# A nanobody against an archaeal DUF192 protein

A phenylalanine on a loop of the target nestles among framework, CDR1 and CDR3 side chains of the starting nanobody. That target is a DUF192 domain-containing protein from Candidatus Pacearchaeota. All structures and binding effects here are computed, not measured.

Target sequence: MVVINHKGKKINIPAKKVSFFSTGLIFRTKNTKNLWFRNLPKGNFSLTSLFVFFPFLVLWLDEKNNVIDTRIAGPFKLSIKTKRIFSSIIEIPLNKRNIKIINFFVGKGNI

Starting nanobody: QVQLVESGGGLVQPGRSLRLSCAASGYIDDNPTMAWYRQAPGKQRELVASIFGGGGTVYADSVKGRFTISRDNGKNTVYLQMNSLKPEDTAVYYCNVGTIQYWGQGTQVTVSS

Here is the predicted structure of the unmutated complex.
């Protein structure tokens, strides 16, 4: 579980803590766990979705777990990045288990 | 804290071989995916080869049969054996570990007659 802040609301996201060198979602199915890349160094780096076969929500977080950018990432993208300074990333597969989370970030209006 | 250090580049004649090495410093989980990329002057960075946790590999079409990706038993080092080098292989080569693309300085490979 990771507690994040977005637009003044606290949200609990079930996520597996992973290291900087984690393979992430590569060759996983869309039903895999959400991943939390903690304590990332500051710098100019990105994610790849090469060899990822499903879309996923990317949350970039600052050191206080405020959401500073969001993106729906497609499969097979060489580079997925933000221009914002961040401290951690959460990857959230677009699947049935994550529907409430996804709707909170990308669903407009009634969700 | 986290570093990727590429080495083994150089200037070689066409048809010769080079072996690139990449050492990752820091904690590495089980059998991470490792990859080599390259960037030629004026071109976008491209995937050259990947090796996955289960040992499977993928190669760019332009290097199949000539290049071999491998890693050591400790899984902290990835290698690229480059045989039958061609002028079009001239590029800066970068390694990468996992899904986060954190770029080192790279190592220059120049193939020139």
């Amino acid at each position: 579980m990771v507690v994040i802040n977005h637009k003044g609301k606290k949200i609990n996201i079930p996520a597996k803590k992973v290291s900087f060198f984690s393979t992430g979602l590569i060759f996983r199915t869309k039903n895999t766990k959400n991943l939390w890349f903690r304590n990332l160094p500051k710098g100019n780096f990105s994610l790849t979705s090469l060899f990822v076969f499903f879309p996923f929500l990317v949350l970039w977080l600052d050191e206080k777990n405020n959401v500073i950018d969001t993106r729906i990432a497609g499969p097979f993208k060489l580079s997925i990045k933000t221009k914002r300074i961040f401290s951690s990333i959460i990857e959230i597969p677009l699947n049935k288990r994550n529907i409430k989370i996804i709707n909170f970030f990308v669903g407009k209006g009634n969700i | 804290q986290v570093q990727l250090v590429e080495s083994g580049g150089g200037l070689v004649q066409p048809g010769r071989s080079l072996r690139l090495s990449c050492a990752a410093s820091g904690y590495i989980d089980d059998n991470p995916t490792m990859a080599w990329y390259r960037q030629a002057p004026g071109k976008q960075r491209e995937l050259v080869a990947s090796i996955f946790g289960g040992g499977g590999t993928v190669y760019a079409d332009s290097v199949k049969g000539r290049f071999t990706i491998s890693r050591d038993n400790g899984k902290n080092t990835v290698y690229l054996q480059m045989n039958s080098l061609k002028p079009e292989d001239t590029a800066v080569y970068y390694c990468n570990v996992g899904t986060i693309q954190y770029w080192g300085q790279g190592t220059q490979v120049t193939v020139s007659s």

Numbering runs sequentially along each chain, not by an antibody scheme. Each mutant is made from the working design, the best nanobody so far.

## CDR2 and CDR1

What does S50G do to a CDR2 serine that grazes target F51? The mutant is strongly disfavored by the calculation. No reliable binding pose emerges, which so faint a contact does not explain.

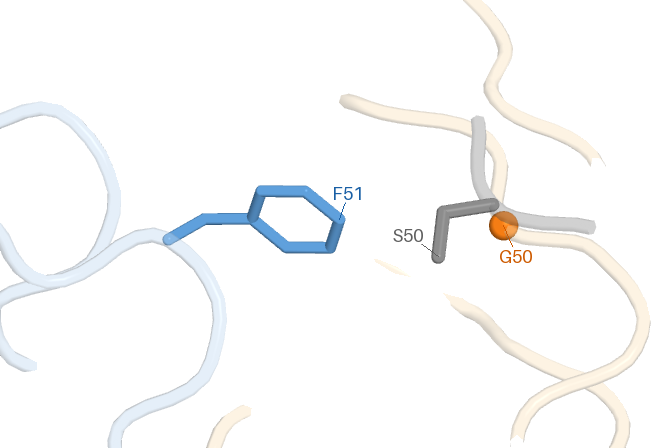
S50G beside target F51, with the old side chain gray, the new one orange and the target blue. Here and below, any dashes link polar atoms that lie close in one sampled model; a bond that most other predictions lack is treated as absent in the text.

How does P32A fare, where the CDR1 proline brushes target F21 and T23? Predicted affinity is higher, and this becomes the working design. Alanine makes the same light contacts, while binder Y27 leaves target S19. The gain may come from a less constrained backbone.

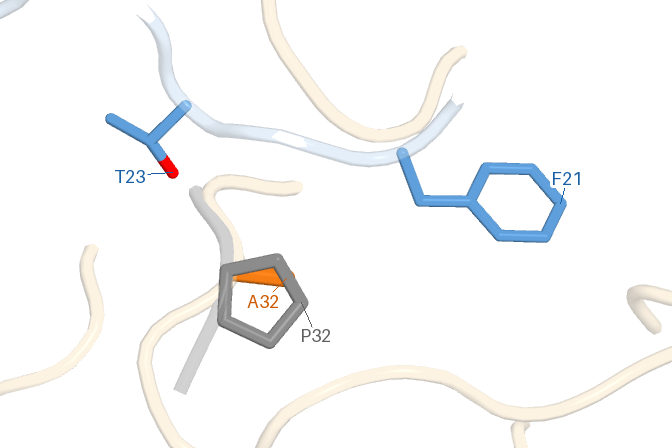
P32A near target F21 and T23.

## CDR3 and the neighboring loops

What comes of T33A+G98S+T99A+Y102F? Binder T33 hydrogen-bonds to target T23, G98 skims target F21, T99 pairs backbones with target S22 and T48, and Y102 rests on target F45. This is a far poorer predicted binder. It cannot be placed with confidence, perhaps because both threonines lose hydrogen-bonding hydroxyls, though no mutation is isolated.

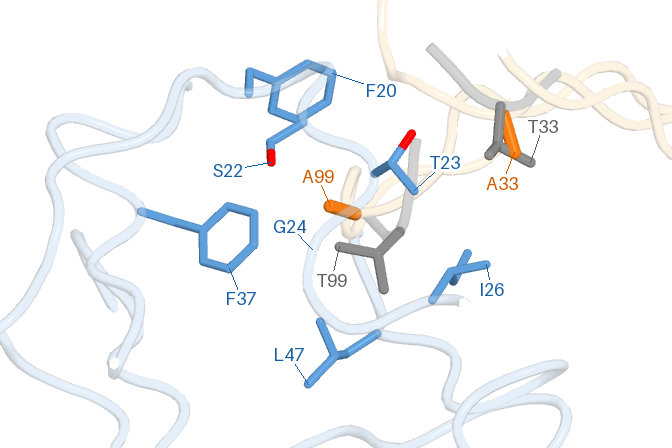
T99A and T33A overlaid on the earlier pose, with target S22, T23, I26 and F37.

And Y27W+A32M+V58I+I100W? Binder Y27 and A32 graze target F21, V58 meets target F51, and I100 lies against target F20, F37, F45 and L47. The mutant underperforms badly in silico. No dependable pose is found, and added bulk at one or more positions may be responsible.

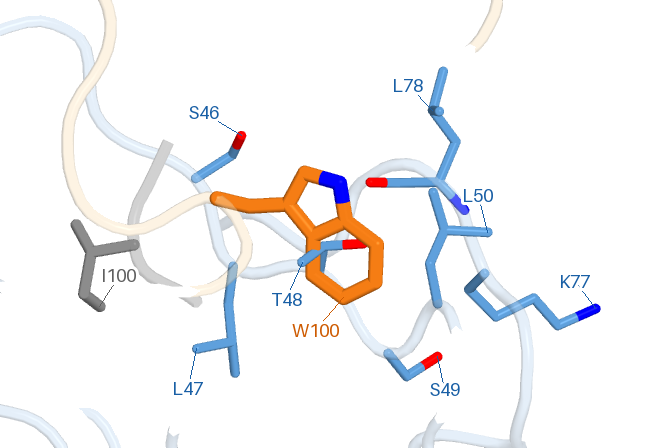
I100W overlaid on the earlier pose, near target S46, L47, T48 and L78.

What about T99Q+Q101L in CDR3? Binder T99 touches target T23, G24 and F37, while Q101 hydrogen-bonds to target S46 and the L78 backbone. The pair is favored by the calculation and carried forward. Both positions keep their backbone pairing. Q99 hydrogen-bonds to target E91 and the backbones of L25 and T48, and L101 trades side-chain hydrogen bonds for packing against target T48, L78 and S79. Binder W103 loses its bonds to target N44 and S46. Glutamine's polar reach, leucine's hydrophobic fit or both may outweigh that loss.

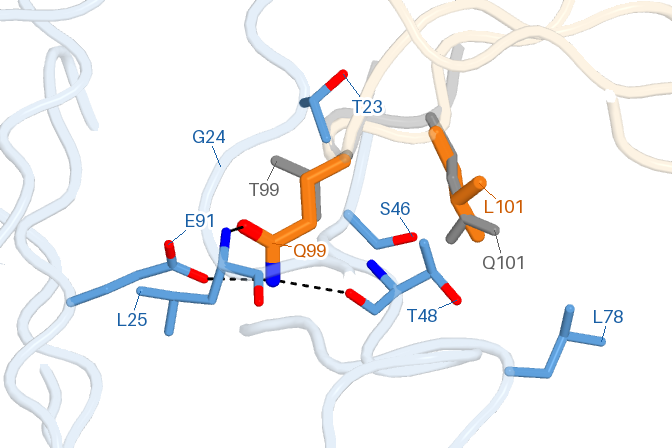
T99Q and Q101L among target L25, S46, T48, L78 and E91.

How does I28V+D29P+N31D+G56R compare? Binder I28 leans on target F21 and N31 brushes target T23, while D29 and G56 have no lasting partners. By the model, this mutant is more likely to bind, and it becomes the working design. V28 and P29 both meet target F21, the D31 backbone bonds to target T23, and R56 lies against target F27. Fuller coverage of the two rings may help, but the credit cannot be divided.

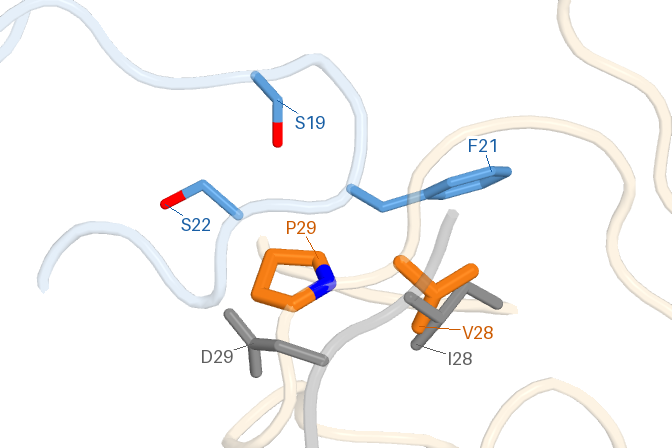
I28V and D29P beside target S19, F21 and S22.

What happens with P29D+Q99Y, replacing the proline on target F21 and the glutamine bonded to target E91? Predicted affinity is much lower. The complex has no convincing pose. Tyrosine may be too large for glutamine's niche, and aspartate may suit the aromatic ring poorly.

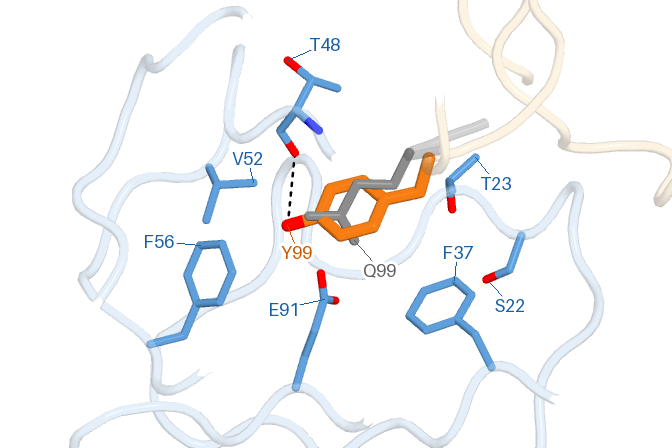
Q99Y with target S22, F37, T48 and E91.

## The hydrophobic patch facing CDR2

What is the effect of F52E, where the binder's ring contacts target I26, F27 and F51? The calculation strongly disfavors it. Glutamate keeps only F27, and binder L47 loses target L50. A charge is probably ill suited to this oily patch.

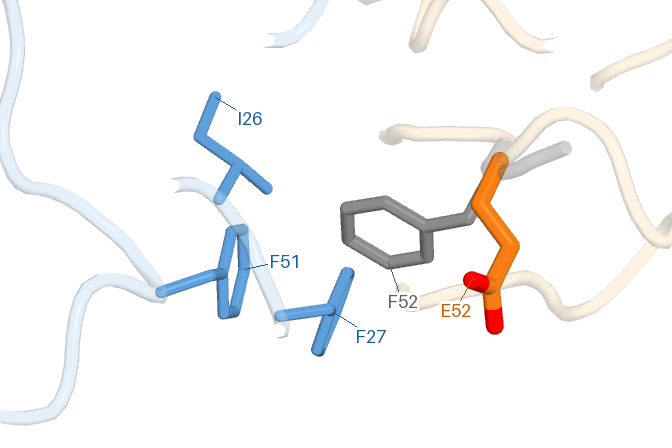
F52E against target I26, F27 and F51.

And F52L, which puts an aliphatic group at that same patch? It is a poorer predicted binder, though the drop is smaller. The same contacts disappear, suggesting that hydrophobicity alone cannot replace the ring's shape.

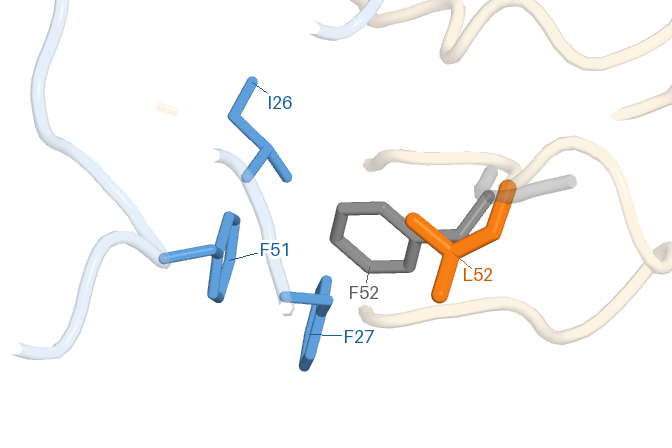
F52L against target I26, F27 and F51.

## Along the target loop from F21 to F27

What follows from A32L+G98Y, enlarging two residues that skim target F21 and T23? The mutant is far less likely to bind, by the model. L32 reaches target F21 and Y98 reaches target I26 and T48, but binder D31 and T33 lose their backbone bonds to target T23. The framework contacts also shift, so the bulk may displace the nanobody.

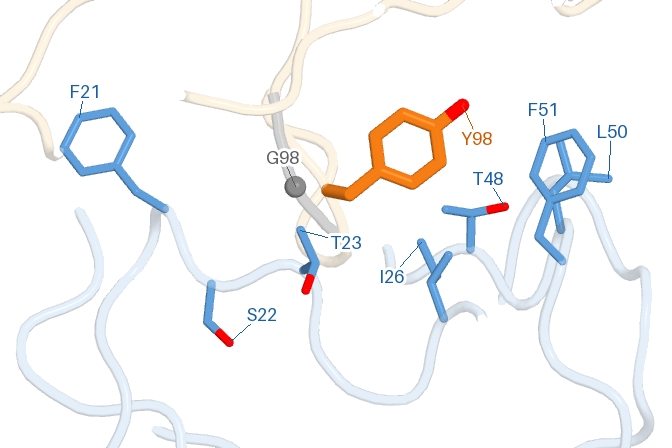
G98Y among target F21, T23, I26 and T48.

How does D31E+Q99I do, given D31's backbone bond to target T23 and Q99's bonds to target L25, T48 and E91? Predicted affinity falls sharply. I99 keeps the backbone pairing and touches target F37, but its side chain cannot hydrogen-bond. Binder positions 31 and 33 lose their backbone bonds to target T23, and binder L4 and A24 leave target F21. Either mutation could be responsible.

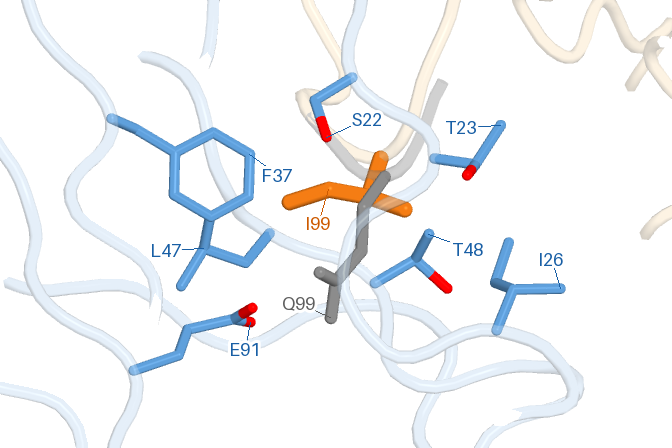
Q99I with target I26, F37, T48 and E91.

What does R56Y change, where arginine rests on target F27? Predicted affinity is about the same, and arginine stays. Tyrosine meets the same ring, suggesting that this contact does not need a charge.

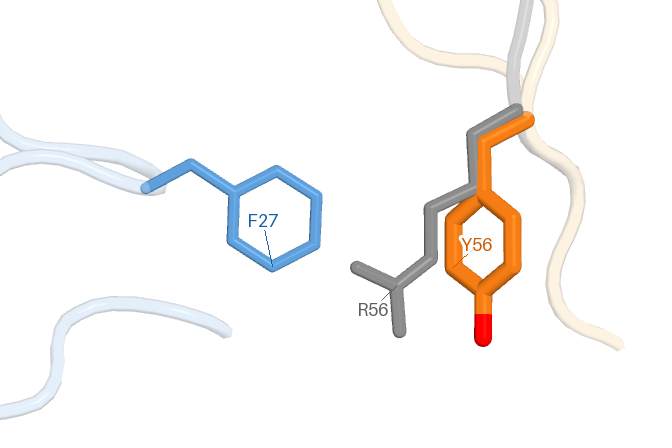
R56Y beside target F27.

What about G98P, at the glycine lightly touching target F21, S22, T23 and I26? It greatly underperforms in silico. Proline presses on target I26 and binder W103 regains its bond to target N44, but binder A24, D31 and Y37 lose contacts with target F21, T23 and L50, respectively. The position probably needs glycine's small size or backbone freedom.

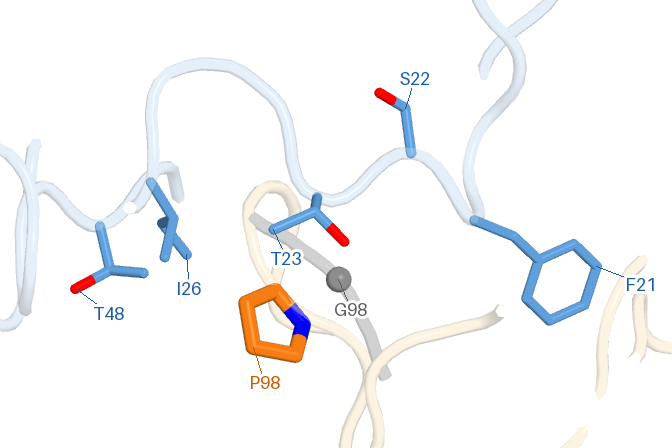
G98P near target F21, S22, T23 and I26.

## Across the CDR2 and CDR3 contacts

How does F52W fare in place of the phenylalanine spanning target I26, F27 and F51? Predicted affinity is lower. Like glutamate and leucine, tryptophan retains only F27, so phenylalanine's particular fit seems to matter more than aromaticity.

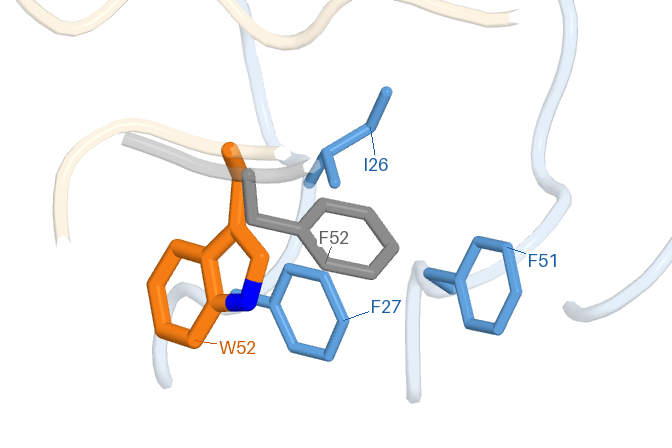
F52W against target I26, F27 and F51.

What does L101K do, where leucine lies against target L47, T48, L78 and S79? The mutant is disfavored by the calculation. Lysine still pairs backbones with target S46 but packs only against T48, as might be expected of a charged chain on a partly hydrophobic surface.

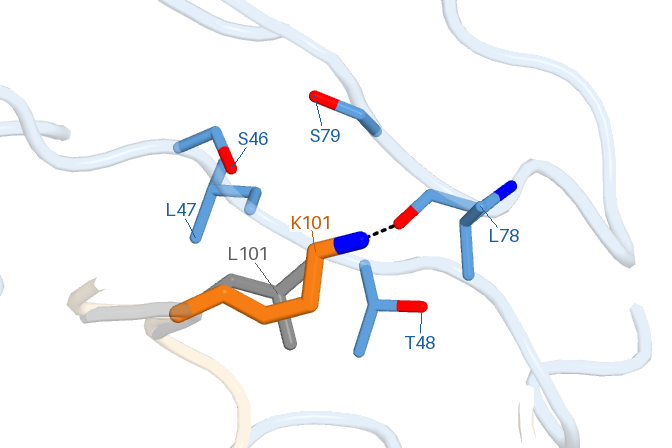
L101K with target S46, T48, L78 and S79.

And P29D+Q99D, which changes the proline on target F21 and the glutamine reaching target E91? It is a much poorer predicted binder. No trustworthy pose results. D99 could be repelled by target E91, although losing the proline may also contribute.

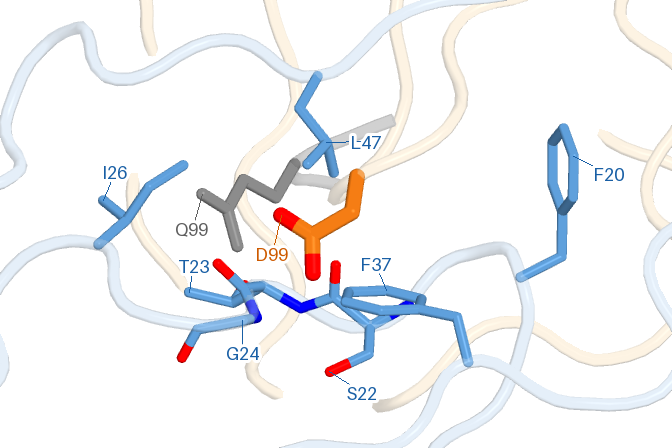
Q99D overlaid on the earlier pose, near target S22, G24, I26 and F37.

What comes of D31Y+S50I+V97I+G98L? Binder D31 bonds to target T23, S50 grazes target F51, V97 sits on target F21, and G98 skims the same loop. By the model, binding is far less likely. I50 packs against target F51, I97 keeps target F21, and L98 meets target I26 and T48. However, CDR1's backbone bonds to target T23 vanish, as do the contacts of binder L4 and A24 with target F21. This resembles other glycine 98 replacements, without singling one mutation out.

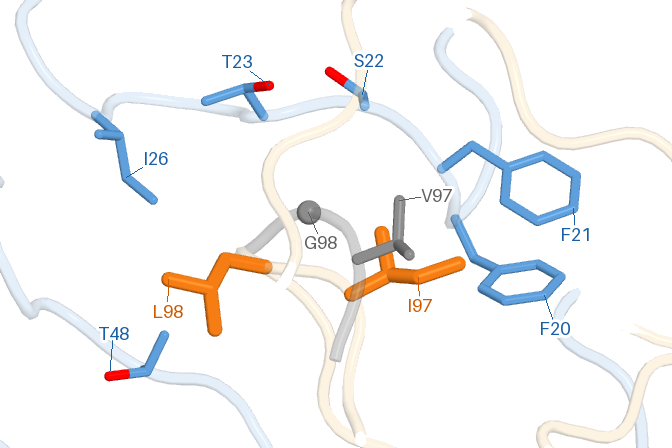
G98L and V97I among target F21, T23, I26 and T48.

What is the effect of I100L, where isoleucine touches target F20, F37 and F45? The two designs perform about equally in silico, so isoleucine remains. Leucine exchanges target F45 for target L47 and nearby contacts shift, suggesting that either branched shape fits.

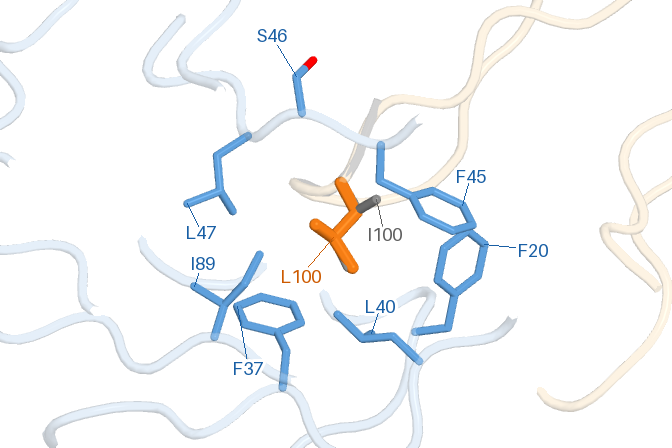
I100L with target F20, F37, F45 and L47.

## The whole interface

The best design carries I28V+D29P+N31D+P32A+G56R+T99Q+Q101L. Its predicted affinity is far higher than the starting nanobody's, and its interface is modelled with confidence.

Final nanobody: QVQLVESGGGLVQPGRSLRLSCAASGYVPDDATMAWYRQAPGKQRELVASIFGGGRTVYADSVKGRFTISRDNGKNTVYLQMNSLKPEDTAVYYCNVGQILYWGQGTQVTVSS

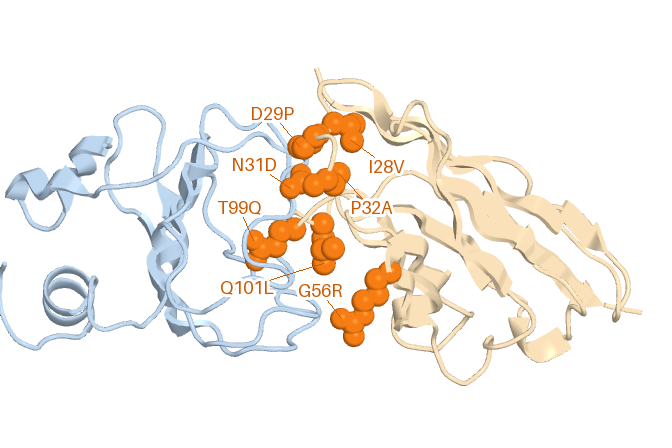
The final complex, with the target pale blue, the binder pale orange and side chains that differ from the start as orange spheres.

The predictions favor a CDR3 that pairs backbones with target S22, S46 and T48. They prefer glycine at binder position 98, isoleucine or leucine at 100, and leucine over lysine at 101. Glutamine at 99 appears well suited to target E91 and the nearby backbone, although that position is never changed alone.

They also favor small hydrophobic side chains around target F21, CDR1 backbone bonds to target T23, serine at binder position 50 and phenylalanine at 52, with either arginine or tyrosine at 56. Changes to avoid are charge at 52 or 101, any of the tested replacements for glycine 98, and added bulk that gains local packing at the cost of the contacts with target F21 and T23.